# Side-chain replacements in a minibinder for anaerobic ribonucleoside-triphosphate reductase-activating protein

The target was the anaerobic ribonucleoside-triphosphate reductase-activating protein from Eubacteriales.

Target sequence: MEQTIRIAGLVKESIVDGPGFRYTLFTQGCPHHCPGCHNPETHDFAGGRLITVDEVTEDFFKNPMLKGITFSGGEPFAQAQVLASLAERIRAKGKDVVVYTGYTFEQLLSGIVPHAQELLAQTDLLIDGRFELEQRDLTLKFRGSANQRILDCPRSLLEGRAVHKSL

Starting binder sequence: QSLIDDILELVKNLAEEQREEYRSKRPANEELDSSGIRDYMKDFARRFPEFRNASDEDLERLLSYAVLYYNVGTDMEALERLIERIQ

Structure prediction before any mutation:
Amino acid sequence: MEQTIRIAGLVKESIVDGPGFRYTLFTQGCPHHCPGCHNPETHDFAGGRLITVDEVTEDFFKNPMLKGITFSGGEPFAQAQVLASLAERIRAKGKDVVVYTGYTFEQLLSGIVPHAQELLAQTDLLIDGRFELEQRDLTLKFRGSANQRILDCPRSLLEGRAVHKSL
Amino acid sequence: QSLIDDILELVKNLAEEQREEYRSKRPANEELDSSGIRDYMKDFARRFPEFRNASDEDLERLLSYAVLYYNVGTDMEALERLIERIQ
């Protein structure tokens, strides 16, 4: 049967959402409600539109310049199971996966988010932490506030702790 | 190296434009039309005599490396070698 993702939007060629050319998928639905959020329109879990894993996969591979896919938007881990399926297809052909999340790595490991470990297992770079307006720093690459971390996800899973990725 | 500097300045300017588009359009609700970045970058690169006759594949590889170098600051030697091979 067809797997679907509720998305708020797509940016098919981004150079600002992680290393290299990115296909950025903005998920719809976010429980965090961070003050000063850049994407408040993505909070409504009933908003956005549906797209299939097959459609995104086909669309992604039309552009050989892409280094990988980035999941952002609302909260990607709210749809962790279907995004893990998409990420697996992307990685099977040598492309990488970047995920932005309002959860911390420690929260995702704790089991409070259904299927979180399935998506973590398919994540190369995890940018975790809630946006905190009082720590906003517009000079940061790929992050909105200084409390957010850029983590080597496979290494972090192997070691059972957050391992920072130097970029 | 003037040519490398010009390519990296192109990448910087496009990144700033894309950030501005995010602020003004809020990419959540519709696809942002970014399909032209690749074509624009290739057209710009072909204005250099060194790249006038380069294939689309070679230019796409070059530009992918330039964006990656701009993002994370590695592989300048690889970028230089690719530029030399394409010329």

All structures and outcomes here were computed predictions, and none was confirmed by experiment.

## Candidate 1: L to W at position 14, S to H at 34, E to W at 60, S to M at 64

These binder replacements were expected to weaken binding greatly. In the starting design, which served as the reference, binder S34 hydrogen-bonded to the backbone of target K12 and E13, and binder E60 lay against target M65. Every new side chain was larger, so crowding was plausible, but the candidate could not be placed reliably on the target.

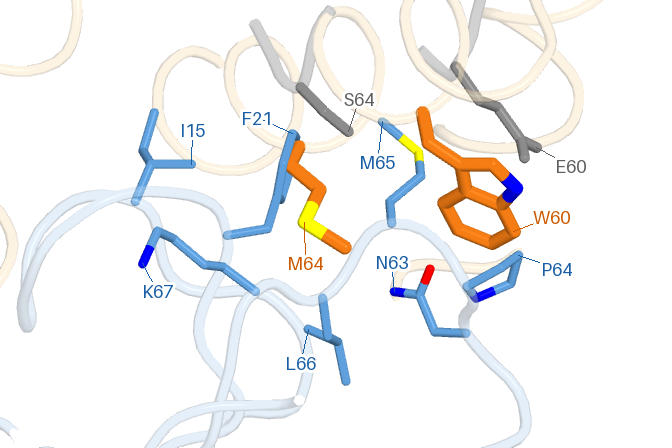
E to W at position 60 and S to M at 64, overlaid on the reference pose near target F21 and M65, with old side chains gray, new ones orange and target residues blue. In every panel, a dashed line is a polar contact in that particular model; the description keeps to bonds found in a majority of the models.

## Candidate 2: E to K at position 31, S to M at 34, G to V at 36, E to Q at 60

After these replacements, the binder was predicted to bind far more loosely. E31, in the binder's loop, had formed salt bridges with target K12 and R49. Reversing its charge may have turned attraction into repulsion, although no dependable complex emerged to show this.

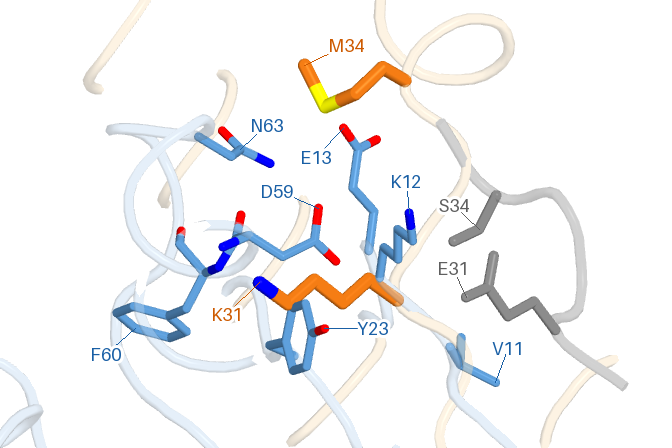
E to K at position 31 and S to M at 34, overlaid on the reference pose near target K12 and E13.

## Candidate 3: V to M at position 11, N to R at 29, S to R at 34, L to H at 68

Predicted affinity for this set was severely compromised. Binder L68 had rested on target P19 and K67, a contact that the more polar histidine might suit less well, and the small binder S34 had again become bulky. The new arrangement was too uncertain to single out a cause.

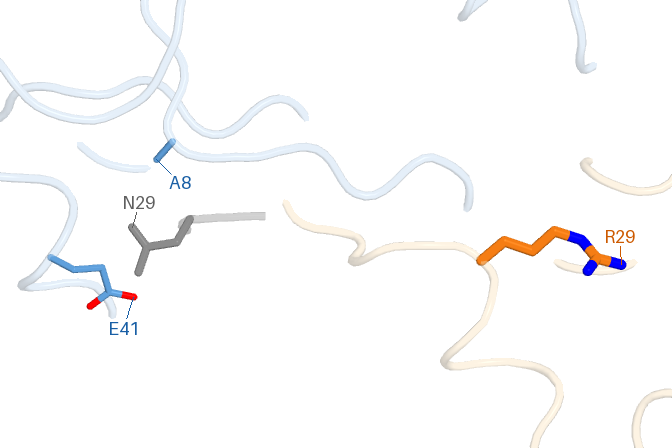
N to R at position 29, overlaid on the reference pose near target A8 and E41.

## Candidate 4: A to Y at position 15, P to M at 27, I to L at 37

For this candidate, the computed affinity improved. In the binder's first helix, A15 had reached only target I15, whereas tyrosine also covered target V16. Binder position 27 traded target F26 for V11. In the second helix, binder L37 kept the contact with target F21 and added packing and a backbone hydrogen bond to target E13.

Fuller coverage of nonpolar surface probably helped, though the replacements were not tested separately. All three were carried into the new reference.

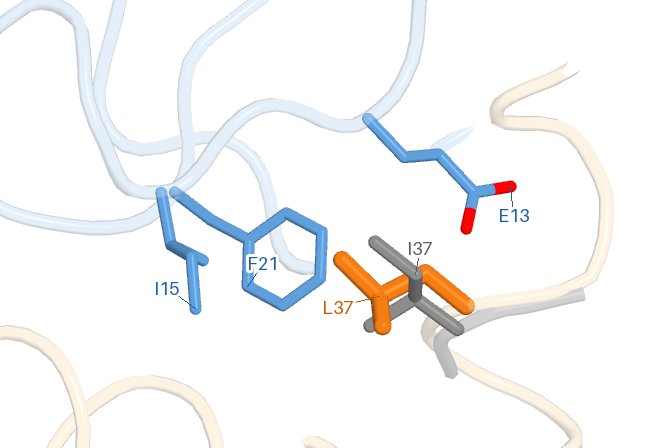
I to L at position 37, beside target E13, I15 and F21.

## Candidate 5: Q to F at position 18, R to K at 19, S to V at 34, L to M at 63

This combination was expected to weaken binding sharply. Binder Q18 had hydrogen-bonded to the backbone of target E13 and I15, and binder R19 to that of target L138 and L140. Phenylalanine and valine lack the polar groups of binder Q18 and S34, so target backbone may have lost its partners. The new contacts could not be established.

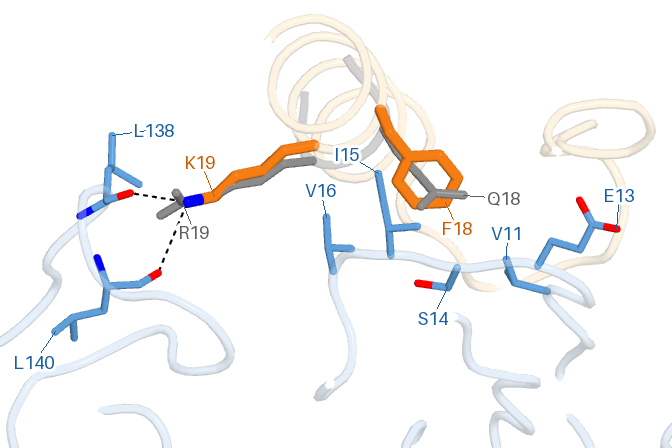
Q to F at position 18 and R to K at 19, with target E13, I15, L138 and L140.

## Candidate 6: Y to I at position 15, R to N at 19, R to Y at 38

After these changes, modelled binding was much looser. They removed the binder's ring over target I15 and V16, shortened the side chain that reached target L138, and eliminated binder R38's salt bridge to target E13. With no trustworthy placement, any of these remained a possible cause.

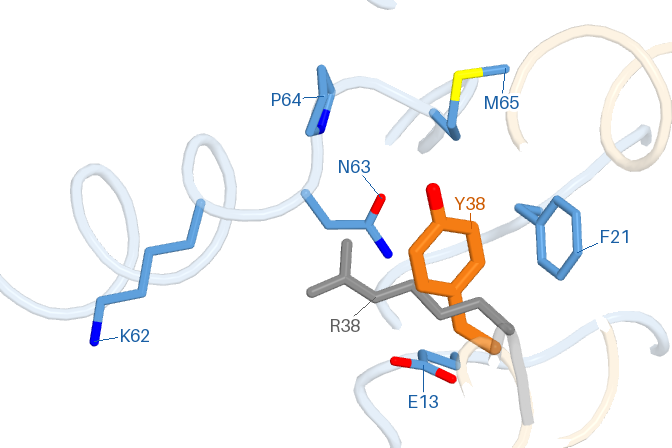
R to Y at position 38, near target E13, N63 and M65.

## Candidate 7: Y to F at position 15, M to W at 27, N to Y at 29, E to Q at 31

Predicted affinity was essentially unaltered, and the reference was kept. Binder F15 still covered target I15 and V16 and also met K141, suggesting that the ring mattered more than the hydroxyl. Binder W27 lost target V11, and binder Q31 lost the salt bridge to target R49. Binder Y29 may have compensated by lying against target F26 and T42 and hydrogen-bonding to N39.

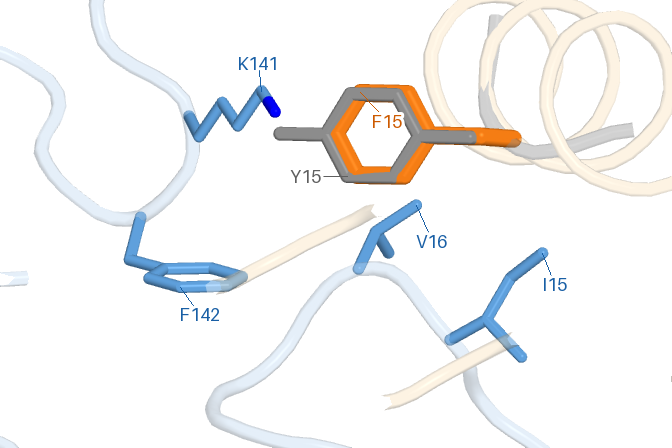
Y to F at position 15, with target I15, V16 and K141.

## Candidate 8: N to Q at position 71

For this single replacement, the predicted affinity rose. N71, in the binder's third helix, had sat against target P19 and F142 and hydrogen-bonded to the backbone of G20. Glutamine kept those contacts and also bonded to the backbone of target I15 and G18.

Its extra methylene apparently brought the same amide within reach of more of the target loop. Nearby, binder Y15 gained contact with target K141, while binder Y70 lost its backbone bond to that residue. This candidate became the reference.

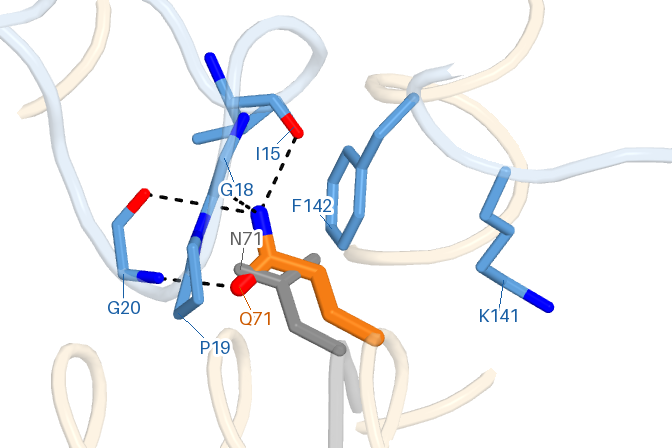
N to Q at position 71, among target I15, G18, P19, G20 and F142.

## Candidate 9: R to N at position 26, G to L at 36, L to I at 68

These replacements were expected to weaken binding. Binder R26 had hydrogen-bonded to the backbone of target H38, whereas the shorter asparagine leaned on target E41. Binder L36 found no lasting partner, its neighbour L37 lost the backbone bond to target E13, and binder position 68 shifted from target P19 to G20 and K67. The lost hydrogen bonds plausibly outweighed the new packing.

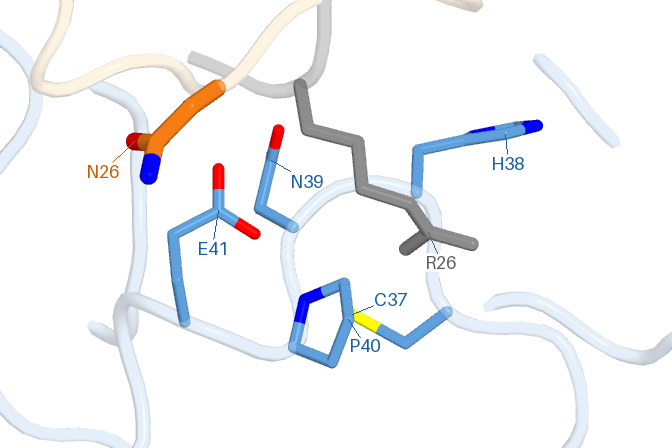
R to N at position 26, beside target H38 and E41.

## Candidate 10: Y to I at position 22, E to G at 31, R to Y at 38, Q to M at 71

After this set, the binder was predicted to hold far more loosely. Binder Y22 had hydrogen-bonded to target S14 and D17 amid broad packing, but isoleucine met only target V11. Binder Y38 lay on target F21 and M65 without the salt bridge to E13. Binder M71 stayed against target F142 but had no amide for the loop backbone. The combined loss of polar contacts was a likely explanation.

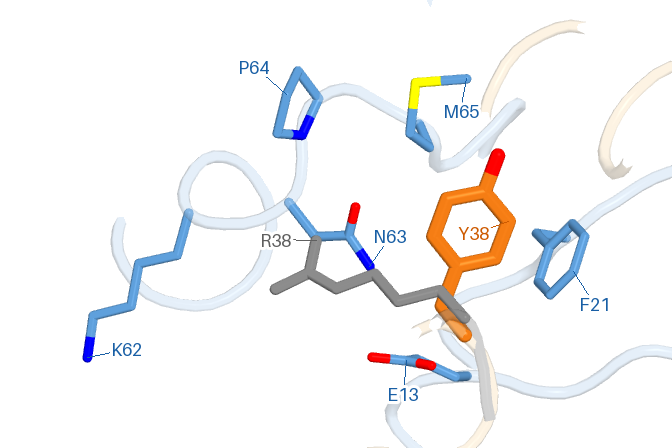
R to Y at position 38, with target E13, F21 and M65.

## Candidate 11: L to S at position 14, Q to R at 18, R to T at 26

Computed affinity was heavily compromised. Arginine at binder position 18 merely grazed target V16, giving up glutamine's bonds to the backbone of target E13 and I15. Binder T26 lost the bond to target H38, while position 14 remained marginal. Hydrogen-bonding ability alone seemed insufficient without a suitable length and shape.

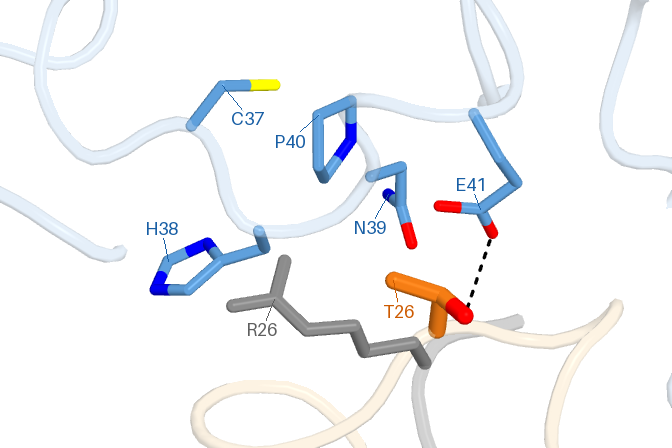
R to T at position 26, near target H38, N39, P40 and E41.

## Candidate 12: V to F at position 11, Y to F at 15, L to I at 32, Y to Q at 70

For this candidate, the predicted affinity declined steeply, and no reliable complex was obtained. Binder L32 had contacted target V11, and binder Y70 had lain along target K141. Phenylalanine at binder position 15 had been tolerated in candidate 7, which cast more suspicion on the other changes, but the contacts could not settle it.

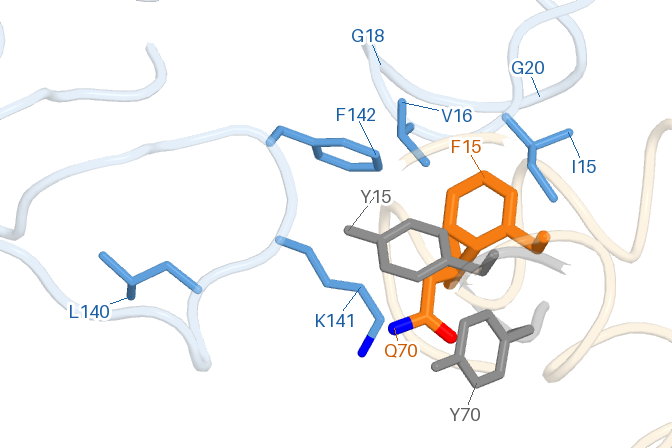
Y to F at position 15 and Y to Q at 70, overlaid on the reference pose near target I15, V16 and K141.

## Candidate 13: Y to K at position 22, E to N at 60, Q to S at 71

This trio was expected to weaken binding greatly. Binder K22 made no persistent contact in place of tyrosine's network, while binder N60 still met target M65. The short binder S71 kept the bond to target G20 but lost those to I15 and G18. Binder L37 also lost its bond to target E13 and its contact with F21, so the damage may have been spread across several sites.

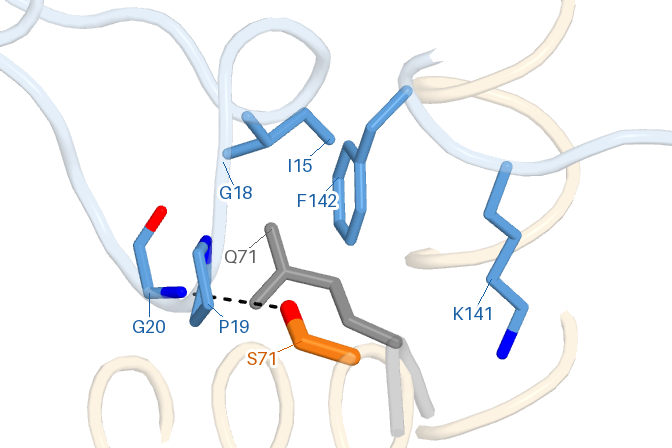
Q to S at position 71, with target I15, G18 and G20.

## Candidate 14: A to L at position 28, R to V at 38, E to N at 60, S to I at 64

After these replacements, the binder was predicted to bind tighter. Binder L28 reached target F26, where alanine had made no stable contact. Binder V38 gave up the salt bridge to target E13 and the hydrogen bond to N63, but kept its backbone bond to E13 and packed against F21 and M65. Binder I64 settled on that same pair, which serine had only brushed, and binder N60 stayed on target M65.

Binder L63 also joined in at target F21, suggesting that a fuller hydrophobic cluster repaid the lost polar contacts. All four replacements entered the reference, with none isolated as the cause.

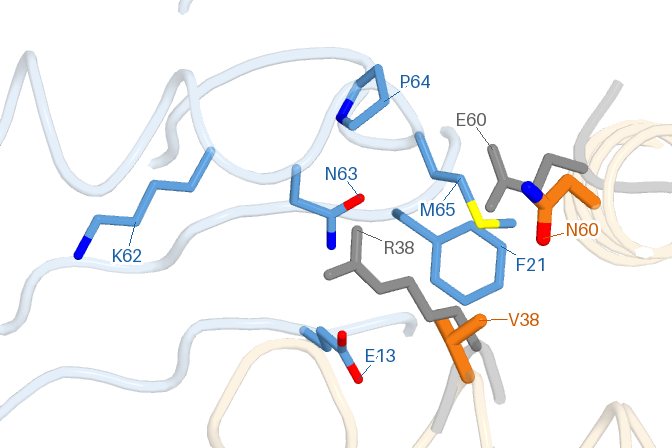
R to V at position 38 and E to N at 60, near target E13, F21 and M65.

## Candidate 15: Y to R at position 22, L to N at 28, S to K at 35, L to A at 68

Modelled affinity was about unaltered, so the reference stood. Binder R22 preserved the hydrogen bond to target S14 and the contact with F26, and formed a salt bridge with D17. That charge pairing may have offset the packing lost at binder positions 28 and 68, or that packing may have contributed little. Binder K35 had no steady partner.

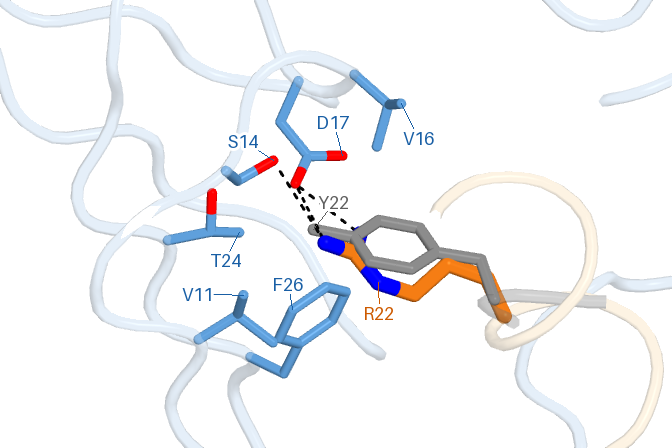
Y to R at position 22, with target S14, D17 and F26.

## Candidate 16: Y to S at position 15, L to Y at 32, S to I at 35, Y to E at 40

For this combination, the computed affinity fell sharply. Binder Y15 had covered target I15, V16 and K141 and bonded to the backbone of F142, while the other replaced residues had little or no target contact. Losing that ring was a natural suspect, but without a credible bound structure, effects on the binder's own fold could not be excluded.

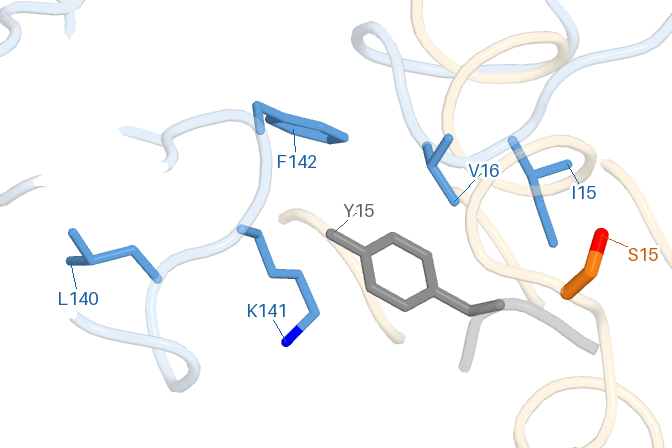
Y to S at position 15, overlaid on the reference pose near target I15, V16, K141 and F142.

## Candidate 17: M to L at position 27, L to E at 32, N to I at 60, L to F at 68

These changes were expected to weaken binding. Binder L68 had touched target P19, G20 and K67, but phenylalanine retained only K67. Binder position 27 moved from target V11 to F26, binder E32 only skimmed target K12, and binder I60 remained on target M65. Binder V67 lost target G20 and binder M41 lost target F21, suggesting a poorer fit along the target loop.

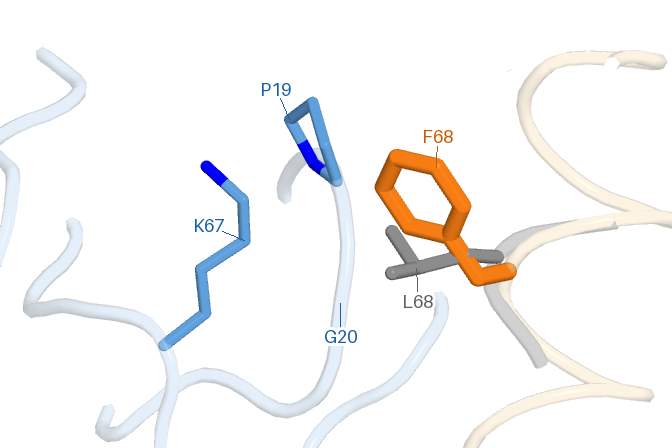
L to F at position 68, beside target P19, G20 and K67.

## Candidate 18: Y to K at position 22

After this replacement, the binder was predicted to bind much as before, and the reference was retained. Lysine exchanged tyrosine's packing and hydrogen bonds for a salt bridge to target D17, apparently an even trade. The same lysine had found no partner in candidate 13, so its value seemed to depend on the surrounding sequence.

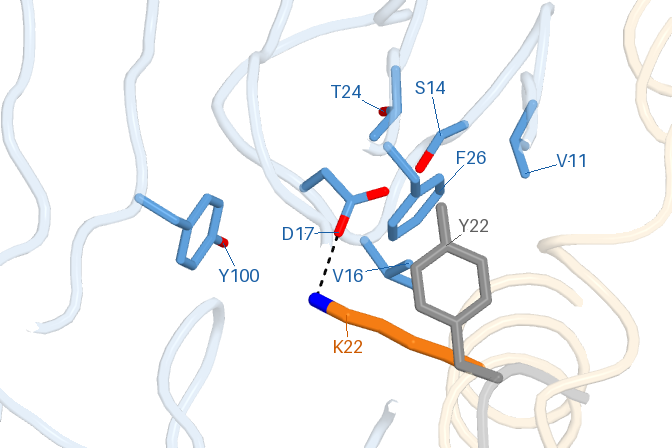
Y to K at position 22, with target S14, D17 and F26.

## The resulting binder and the target's preferences

Candidate 14 was the best design overall, with predicted binding far better than that of the starting binder. It combined Y15, M27 and L37 from candidate 4 and Q71 from candidate 8 with its own L28, V38, N60 and I64.

Final binder sequence: QSLIDDILELVKNLYEEQREEYRSKRMLNEELDSSGLVDYMKDFARRFPEFRNASDEDLNRLLIYAVLYYQVGTDMEALERLIERIQ

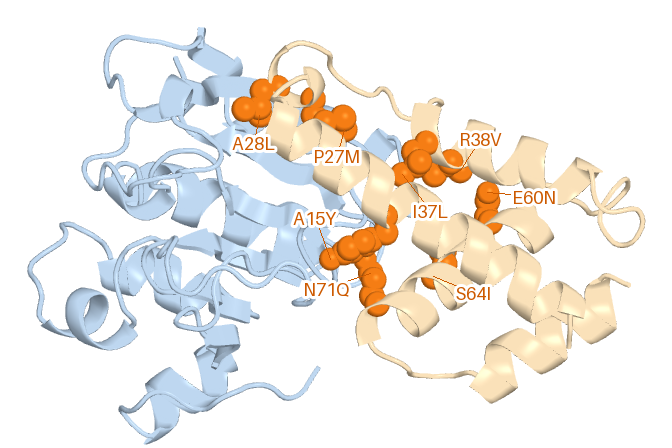
The whole final complex, with the target pale blue, the binder pale orange and side chains that differ from the start as orange spheres.

The predictions favored a binder that hydrogen-bonded to the backbone of the target loop from E13 to G20 while covering the nonpolar side chains around it. Glutamine suited binder positions 18 and 71, with the clearest evidence at 71, where it was tested alone. An aromatic ring at binder position 15 suited target I15 and V16, and aliphatic residues at binder positions 37, 38 and 64 suited the surface around target I15, F21 and M65. Binder position 22 accepted tyrosine, arginine or lysine when the side chain engaged target D17.

The predictions disfavored designs that gave up either glutamine, the ring at binder position 15 or binder R26. They also went against larger side chains at binder position 34, tyrosine at 38 and charge reversal at 31. These warnings came from combined replacements, so they were less certain for any one position.